A serine in a helix of the target sits where two heavy-chain loops of an antibody meet. The target is a proteinase inhibitor I42 chagasin domain-containing protein from the Bacteroidota/Chlorobiota group, and the binder is an antibody Fv.

Target sequence: MENIFTISIDDIKSLMNSDKKEFVVYKNQYKKLKISSTLSPKTTGVMIWKKSQYELMLNCSRQGGCGAKSLNLNFSLGDNFYLFDIKDFNIGSYKILYSVKDDEMIVFDLLVK

Starting binder: VH: EVQLQESGPSLVKPSQTLSLTCSVTGDSVTSEAWSWIRKFPGNKLEYMGYINYKGGTYYHPSLKSRISITRDTSKNQHYLQLSSVTTEDTATYYCANLWKGYWGEGTLVTVSA VL: DIVLTQSPATLSVTPGDSVSLSCRASQSVDANLHWYQQKSHESPRLLIKYILFRRSGIPSRFSGSGSGTDFTLSINSVETEDFGMYFCQQGFDNPYTFGGGTKLEIK

Backbone model:
């Protein structure tokens, strides 16, 4: 059985606005990162940014451009989830963006240790 | 709500300088980068350049010898100057913040003898 | 300059049809691919930024996908208000560029 760190979008949606939406994963304890929801991956999208690149991206509008880059990580799909290899993440801070229909976007932090 | 309004002449003679003003309301001209984009007959869009929050500019290489983008922070306006125009400069000119998706209504400028 | 090639040039559809619009970049633009709509007599309207993030107020029938060099704008069940031009735009490298557009028209 693979050690899987699971982040449920439904659990994030239940958090209060004042709660921190941050998850901490240790590379030596987990092999896979699973992002799950009640929705099919065909109707949603996931984007991952290093936190520094996300902050650069937010600043692009006032600078006129910035070349900020999202991570282009490989993943596999299940019925209601995205599955990533933890080995593909370097130690550091990340922003994960989960997009659904109807302008719904869930943004949360992932700290990889 | 951010609003952008272009103003200036609709007819300019060849070899003259095209001068346009973009009036910004709902945001500061010094808080963002403000761009000029033009649409030629035939629906081709061309990014002309920007002035950023620090007053730094970028100009499309094909226009670099003829273009100037400036601003007046007290009037909350930015300006396009395009010298030595020809009939090939006939287009609808827009001011915009490209990253936030704010666009003016556009102004058609015809270059004709 | 990074060239964005949009296809098809024209889509003729009946309201209720679902369509896909293609944008292909001459080199990778990472996630810096954005989609605009421009209806007759209007300015461009930003629909989707960074491949997949719908701007506030954009209907959920619009969605984006793709990566690197190949990108798609999908419209599920076209409505009469959707007819017009659609442009992709890269913000990865100066000069920023637009695709040639796809005209969505009523059949």
């Amino acid at each position: 059985m693979e050690n899987i760190f699971t982040i449920s979008i439904d659990d994030i949606k239940s958090l209060m606005n004042s709660d921190k939406k941050e998850f901490v994963v240790y590379k030596n304890q987990y092999k896979k990162l699973k992002i799950s929801s009640t929705l099919s991956p065909k109707t949603t999208g996931v984007m991952i940014w290093k936190k520094s690149q996300y902050e650069l991206m937010l600043n692009c509008s006032r600078q006129g451009g910035c070349g900020a880059k999202s991570l282009n990580l490989n993943f596999s799909l299940g019925d209601n989830f995205y599955l990533f290899d933890i080995k593909d993440f370097n130690i550091g801070s990340y922003k994960i963006l989960y997009s659904v229909k109807d302008d719904e976007m869930i943004v949360f932090d992932l700290l990889v240790k | 709500e951010v609003q952008l309004q272009e103003s200036g002449p609709s007819l300019v003679k060849p070899s003259q300088t095209l001068s346009l003003t973009c009036s910004v309301t709902g945001d500061s001209v010094t808080s963002e980068a403000w761009s000029w984009i033009r649409k030629f007959p035939g629906n081709k869009l061309e990014y002309m350049g920007y002035i950023n929050y620090k007053g730094g500019t970028y100009y499309h290489p094909s226009l670099k010898s003829r273009i100037s983008i400036t601003r007046d922070t007290s009037k909350n306006q930015h300006y396009l100057q395009l010298s030595s125009v020809t009939t090939e400069d006939t287009a609808t000119y827009y001011c915009a913040n490209l990253w936030k998706g704010y666009w003016g209504e556009g102004t058609l400028v015809t270059v004709s003898a | 300059d990074i060239v964005l090639t949009q296809s098809p040039a024209t889509l003729s559809v009946t309201p209720g049809d679902s369509v896909s619009l293609s944008c292909r970049a001459s080199q990778s633009v990472d996630a810096n691919l954005h989609w605009y709509q421009q209806k007759s007599h209007e300015s461009p309207r930003l629909l989707i930024k960074y491949i997949l993030f719908r701007r506030s107020g954009i209907p959920s029938r619009f969605s984006g996908s793709g990566s690197g060099t190949d990108f798609t704008l999908s419209i599920n069940s076209v409505e009469t208000e959707d007819f017009g031009m659609y442009f992709c735009q890269q913000g990865f490298d100066n000069p920023y560029t637009f695709g040639g557009g796809t005209k969505l028209e009523i059949k």

All structures, and all judgments of stronger, weaker or unchanged binding, are computed rather than measured. The prefixes H: and L: mark the binder's heavy and light chains, each numbered sequentially; target residues have no prefix. Each variant is made from, and compared with, the best design so far, called the template.

## Variant 1

Do H:Glu32 to Asp, H:Trp99 to Asp, L:Ala31 to Ser and L:Asn32 to Gln together tend to improve or spoil binding?

Prediction: They tend to spoil it badly.

In the template, H:Trp99 lies against the target's Cys60, Ser61, Gly64 and Gly65. Glycines leave backbone exposed for a flat ring to cover, which a small, charged Asp probably cannot do. The variant yields no reliable bound structure, however, and any of the edits could contribute.

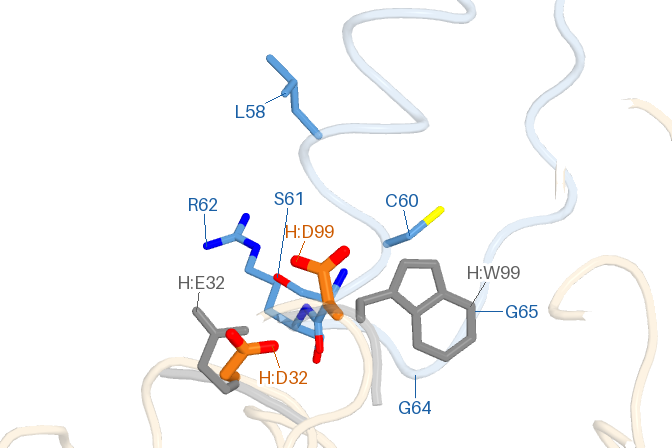
H:Trp99 to Asp and H:Glu32 to Asp are overlaid on the template's pose near Cys60 and Ser61, with old side chains gray, new ones orange and target residues blue. These views use one predicted model apiece and draw its polar contacts as dashes; the text follows the consensus of the predictions, so the two can differ.

## Variant 2

Would one anticipate the L:Asn32 to Tyr variant to bind less well than the template?

Prediction: No; one would anticipate better binding.

Tyr keeps the hydrogen bond that Asn made to the backbone of Ala68 and also rests against that residue, so the ring seems to add useful surface. Elsewhere, L:Asp30 gains a hydrogen bond to Ser70, while packing is lost between L:Tyr50 and Trp49 and between L:Tyr96 and Gly64. This variant becomes the template.

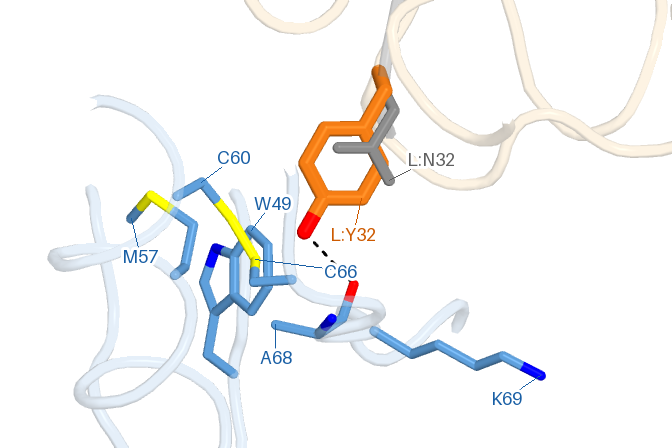
L:Asn32 to Tyr is shown with target Trp49, Ala68 and Lys69.

## Variant 3

What does H:Ala33 to Gln do to binding?

Prediction: It impairs binding severely.

H:Ala33 touches Arg62 and forms a backbone-to-backbone hydrogen bond with Ser61. So close an approach probably leaves little room for Gln, and no dependable pose emerges.

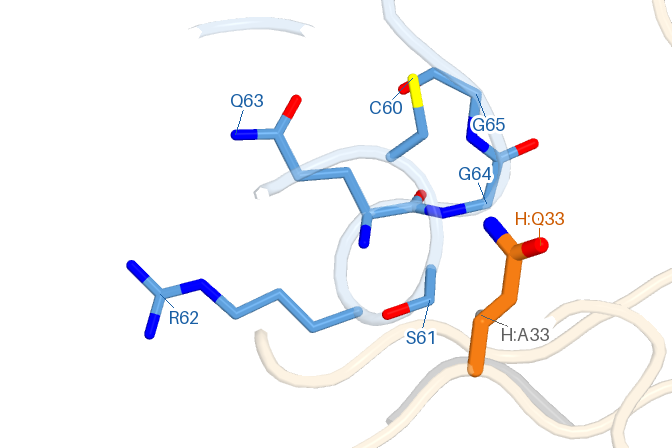
H:Ala33 to Gln is overlaid on the template's pose beside target Ser61 and Arg62.

## Variant 4

Does H:Trp99 to Phe compromise recognition of the target?

Prediction: No, recognition is essentially unaffected.

Phe covers Cys60, Ser61, Gly64 and Gly65 as Trp did, suggesting that one aromatic ring suffices. H:Glu32 also picks up contact with Arg62, but the template stays as it is.

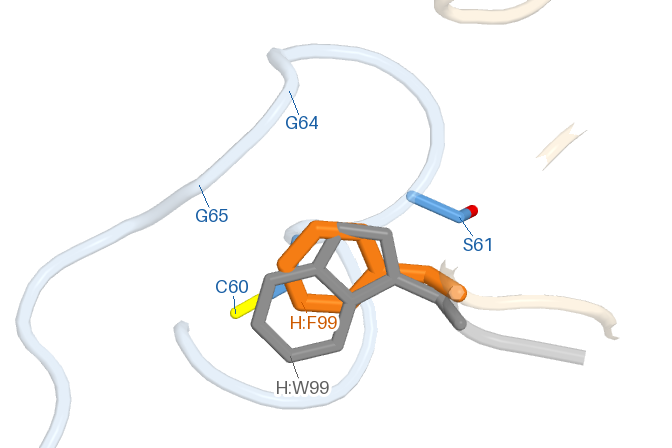
H:Trp99 to Phe is shown with target Cys60, Ser61, Gly64 and Gly65.

## Variant 5

Does combining H:Glu32 to Asp, H:Tyr50 to Phe, H:Tyr53 to Leu and L:Tyr32 to Met tend to improve or spoil binding?

Prediction: It tends to spoil it greatly.

The template's H:Glu32 hydrogen-bonds to Ser61, H:Tyr50 meets Gly64, H:Tyr53 lies along Arg62 and Gln63, and L:Tyr32 holds Ala68. Replacing these tyrosines may remove too much fitted surface, but the variant cannot be placed with confidence.

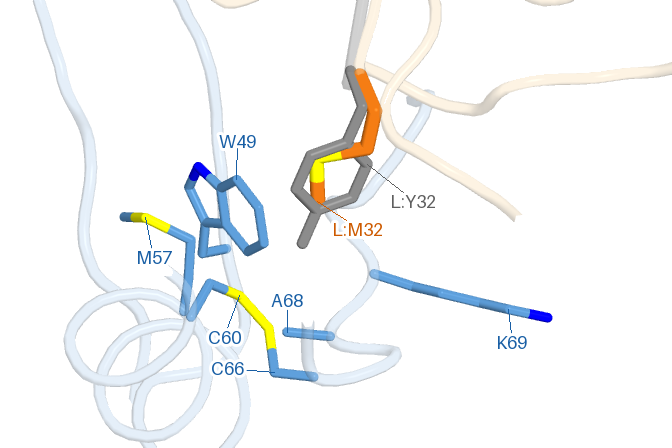
L:Tyr32 to Met is overlaid on the template's pose near target Trp49 and Ala68.

## Variant 6

Would one anticipate weaker binding with H:Ala33 to Pro, H:Tyr53 to Val and L:Ser56 to Arg?

Prediction: Yes, much weaker binding is anticipated.

The pose changes. H:Pro33 touches Ser61 and Arg62 but loses the backbone bond to Ser61, perhaps because proline has no amide hydrogen. H:Val53 gives up the tyrosine's hold on Arg62 and Gln63. L:Arg56 only grazes Asp102 and Asp103, much as Ser grazed Asp103, so its charge seems to offer little compensation.

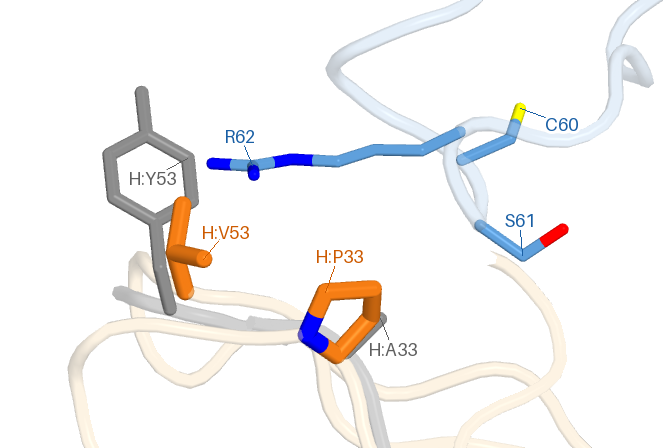
H:Ala33 to Pro and H:Tyr53 to Val appear near target Ser61 and Arg62, with the template laid onto the new pose.

## Variant 7

What do H:Trp99 to Ser, L:Arg54 to Lys and L:Tyr96 to Asn do to binding?

Prediction: They impair it sharply.

In the template, H:Trp99 covers Gly64 and its neighbours, L:Tyr96 hydrogen-bonds to that glycine's backbone, and L:Arg54 merely brushes Val100 through Asp103. Shrinking both aromatics is the likelier cause, though there is no trustworthy complex to inspect.

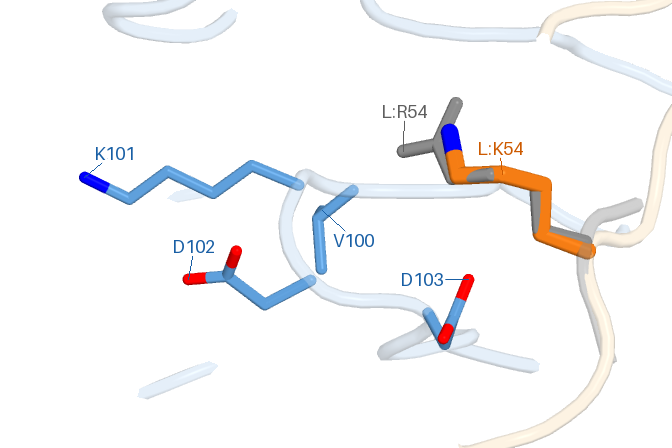
L:Arg54 to Lys is overlaid on the template's pose beside target Val100 through Asp103.

## Variant 8

Do H:Glu32 to Asp, H:Trp99 to Phe and L:Ile51 to Tyr compromise recognition?

Prediction: No, recognition improves.

The shorter H:Asp32 keeps the hydrogen bond to Ser61, touches Arg62 and bonds to its backbone. H:Phe99 preserves the tryptophan's contacts, and L:Tyr51 reaches Met47, where Ile had no steady partner. L:Tyr32 gains Trp49 and L:Leu52 gains Ser99, although H:Ala33 loses its bond to Ser61. Since H:Phe99 alone is neutral, the other edits probably supply the gain. All three enter the template.

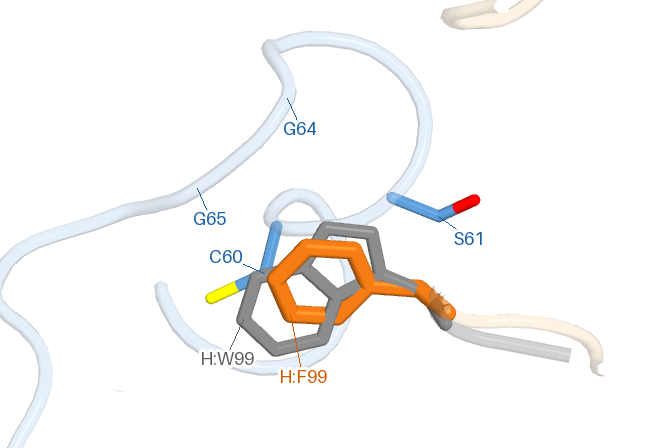
H:Trp99 to Phe appears beside target Cys60, Ser61, Gly64 and Gly65.

## Variant 9

Could you tell me whether L:Asp30 to Asn tends to improve or spoil binding?

Prediction: It tends to spoil it, by a wide margin.

Asn removes a negative charge beside Lys69, yet keeps that contact and the hydrogen bonds to Ser70, so the local contacts do not explain the drop. Farther off, L:Leu52 leaves Met47 and Ser99, L:Arg54 loses a bond to the Lys101 backbone, and L:Tyr50 gains Met47.

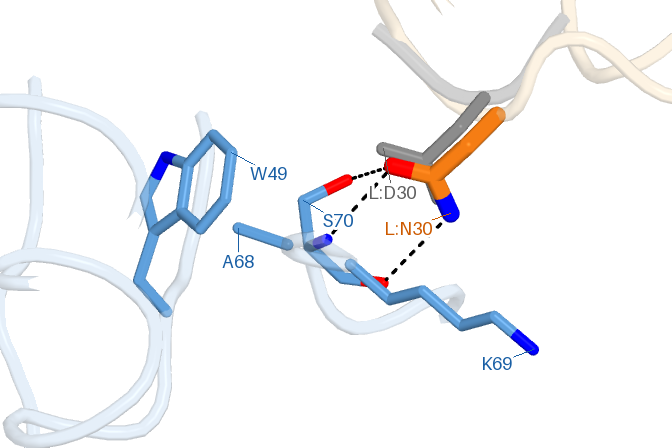
L:Asp30 to Asn is shown with target Lys69 and Ser70.

## Variant 10

Would one anticipate H:Asp32 to Asn, H:Tyr50 to Gln, L:Asp30 to Val and L:Tyr32 to Val to weaken binding?

Prediction: Yes, far weaker binding is anticipated.

Valine side chains cannot hydrogen-bond, which probably costs the light chain its links to Ser70 and Ala68. The heavy-chain edits also alter the partners of Ser61, Arg62 and Gly64. No convincing pose results, and no single edit can be blamed.

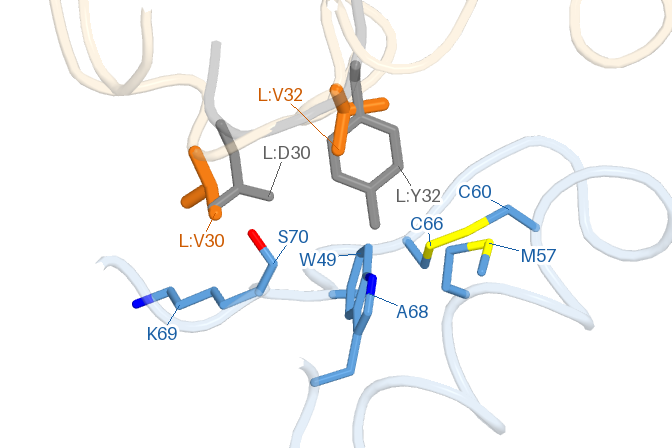
L:Asp30 to Val and L:Tyr32 to Val are shown with target Trp49, Ala68 and Ser70.

## Variant 11

Can you explain what L:Tyr32 to Met alone does to binding?

Prediction: It impairs binding greatly.

Met still touches Trp49 but loses both the packing and the hydrogen bond at Ala68. L:Tyr51 and L:Leu52 also part from Met47, and L:Leu52 from Ser99. Hydrophobic bulk seems insufficient here without a hydrogen-bond donor.

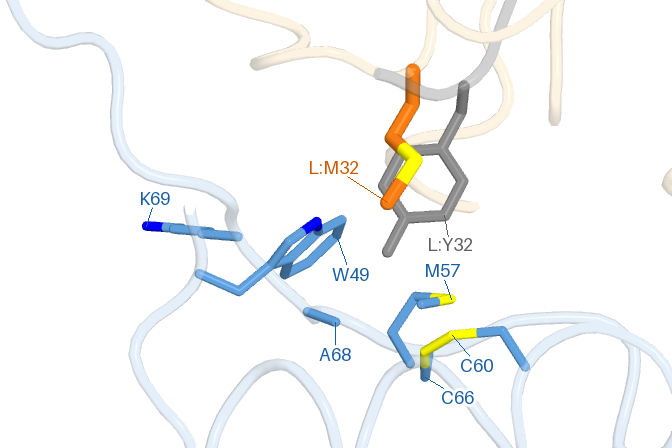
L:Tyr32 to Met is shown with target Trp49 and Ala68.

## Variant 12

Do H:Gly56 to Asn, L:Asp30 to Asn, L:Ala31 to Ser and L:Phe53 to Trp compromise recognition?

Prediction: No, recognition improves.

L:Ser31 trades alanine's contact with Met47 for a hydrogen bond to Ser70, while L:Asn30 keeps its bonds to Ser70 and now rests against it. The larger L:Trp53 retains Leu97 and Met105 and exchanges Met47 and Ser99 for Tyr54. H:Asn56, like Gly, makes no lasting contact. Elsewhere, L:Tyr50 meets Met47, L:Ser60 meets Asp102, and L:Arg54 bonds to the Asp103 backbone.

All four edits enter the template. L:Asn30 fares badly alone, so its effect apparently depends on the accompanying edits or is outweighed by them.

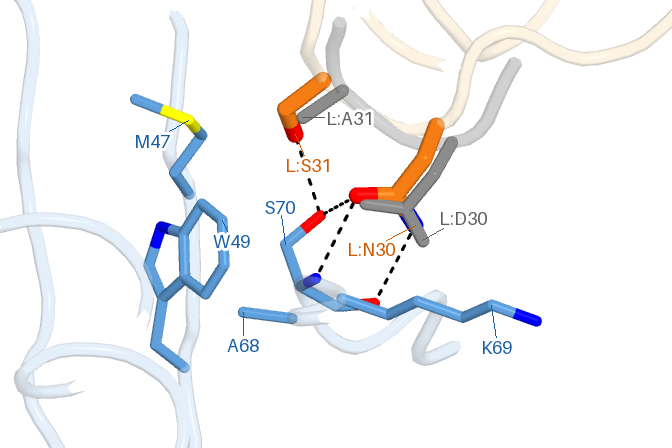
L:Asp30 to Asn and L:Ala31 to Ser are shown with target Met47, Lys69 and Ser70.

## Variant 13

Do H:Tyr53 to Pro, L:Asn30 to His and L:Tyr51 to Met tend to improve or spoil binding?

Prediction: They tend to spoil it severely.

Proline may disrupt the backbone bond between H:Tyr53 and Arg62, His may fit Ser70 less well than Asn, and Met removes the ring lying on Met47. With the pose uncertain, these remain possible causes only.

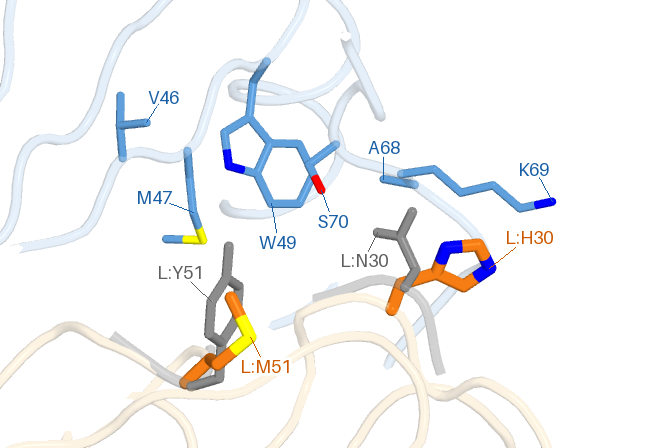
L:Asn30 to His and L:Tyr51 to Met are shown with target Met47, Lys69 and Ser70.

## Variant 14

Would one anticipate poorer binding after L:Asn30 to Ser, L:Ser31 to Arg and L:Tyr50 to His?

Prediction: Yes, much poorer binding is anticipated.

Both hydrogen-bond partners of Ser70 change, and Arg brings bulk and positive charge near Lys69. His may also cover Met47 and Met57 less well than Tyr. No reliable structure is available to separate these effects.

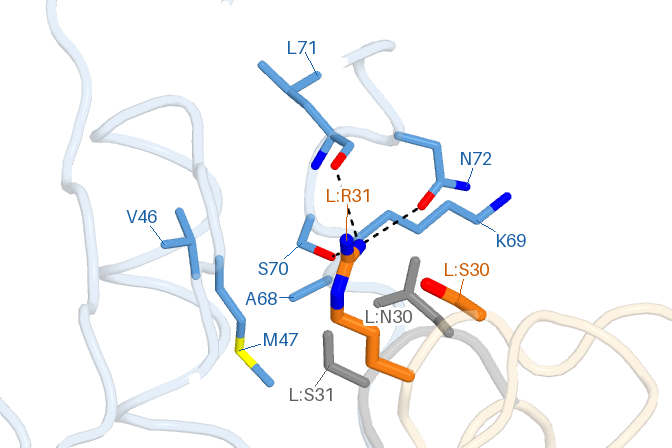
L:Ser31 to Arg and L:Asn30 to Ser are shown with target Met47, Lys69 and Ser70.

## Variant 15

What do H:Asn52 to Val, L:Tyr50 to Phe and L:Tyr96 to Asp do to binding?

Prediction: They impair it heavily.

H:Asn52 and L:Tyr96 hydrogen-bond to the backbone of Gln63 and Gly64, respectively. Losing those bonds probably matters more than removing a hydroxyl from the ring on Met47 and Met57, although the variant finds no clear placement.

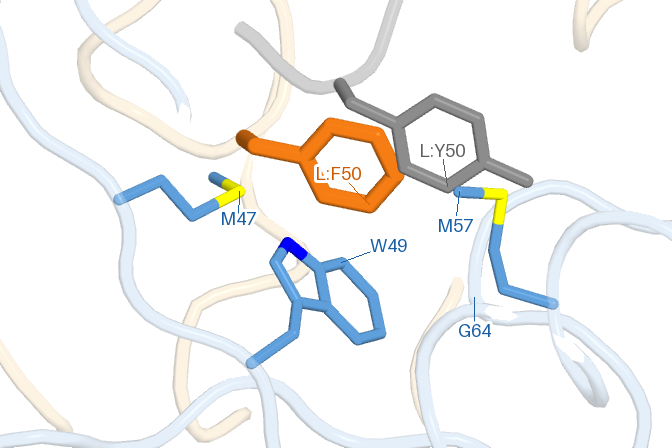
L:Tyr50 to Phe is shown with target Met47, Trp49 and Met57.

## What the target wants

Variant 12 is the best design overall, with a confidently modelled interface and far better predicted binding than the start. It carries H:Asp32, H:Asn56, H:Phe99, L:Asn30, L:Ser31, L:Tyr32, L:Tyr51 and L:Trp53.

Final binder: VH: EVQLQESGPSLVKPSQTLSLTCSVTGDSVTSDAWSWIRKFPGNKLEYMGYINYKGNTYYHPSLKSRISITRDTSKNQHYLQLSSVTTEDTATYYCANLFKGYWGEGTLVTVSA VL: DIVLTQSPATLSVTPGDSVSLSCRASQSVNSYLHWYQQKSHESPRLLIKYYLWRRSGIPSRFSGSGSGTDFTLSINSVETEDFGMYFCQQGFDNPYTFGGGTKLEIK

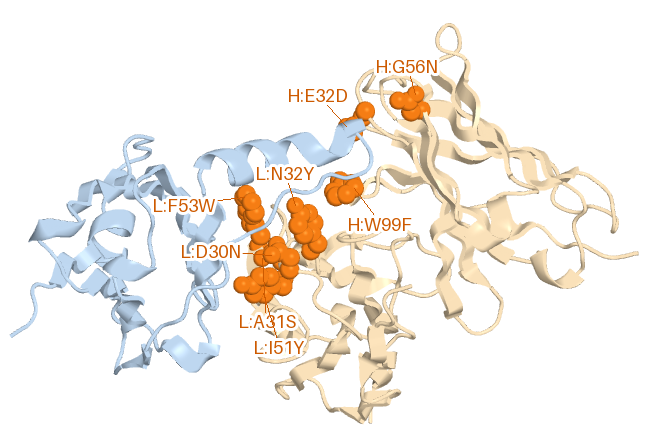
The final complex shows the target in pale blue and the binder in pale orange, with side chains that differ from the start as orange spheres.

Along the target's Cys60 through Gly65, the predictions favor an acidic residue at H:32, a small one at H:33 and an aromatic ring at H:99, with H:Asn52, H:Tyr53 and L:Tyr96 retained to bond to the backbone. Along Ala68 through Ser70, they favor Tyr at L:32, the only gain traced to a single edit, beside compact hydrogen-bonding residues at L:30 and L:31. Around Met47, Leu97 and Met105, the preferred design places aromatics at L:50, L:51 and L:53.

The predictions argue against Gln at H:33, Met at L:32 and Asn introduced alone at L:30. Less certainly, because those edits come in combinations, they also disfavor prolines at H:33 or H:53 and small polar replacements for the rings at H:99 and L:96.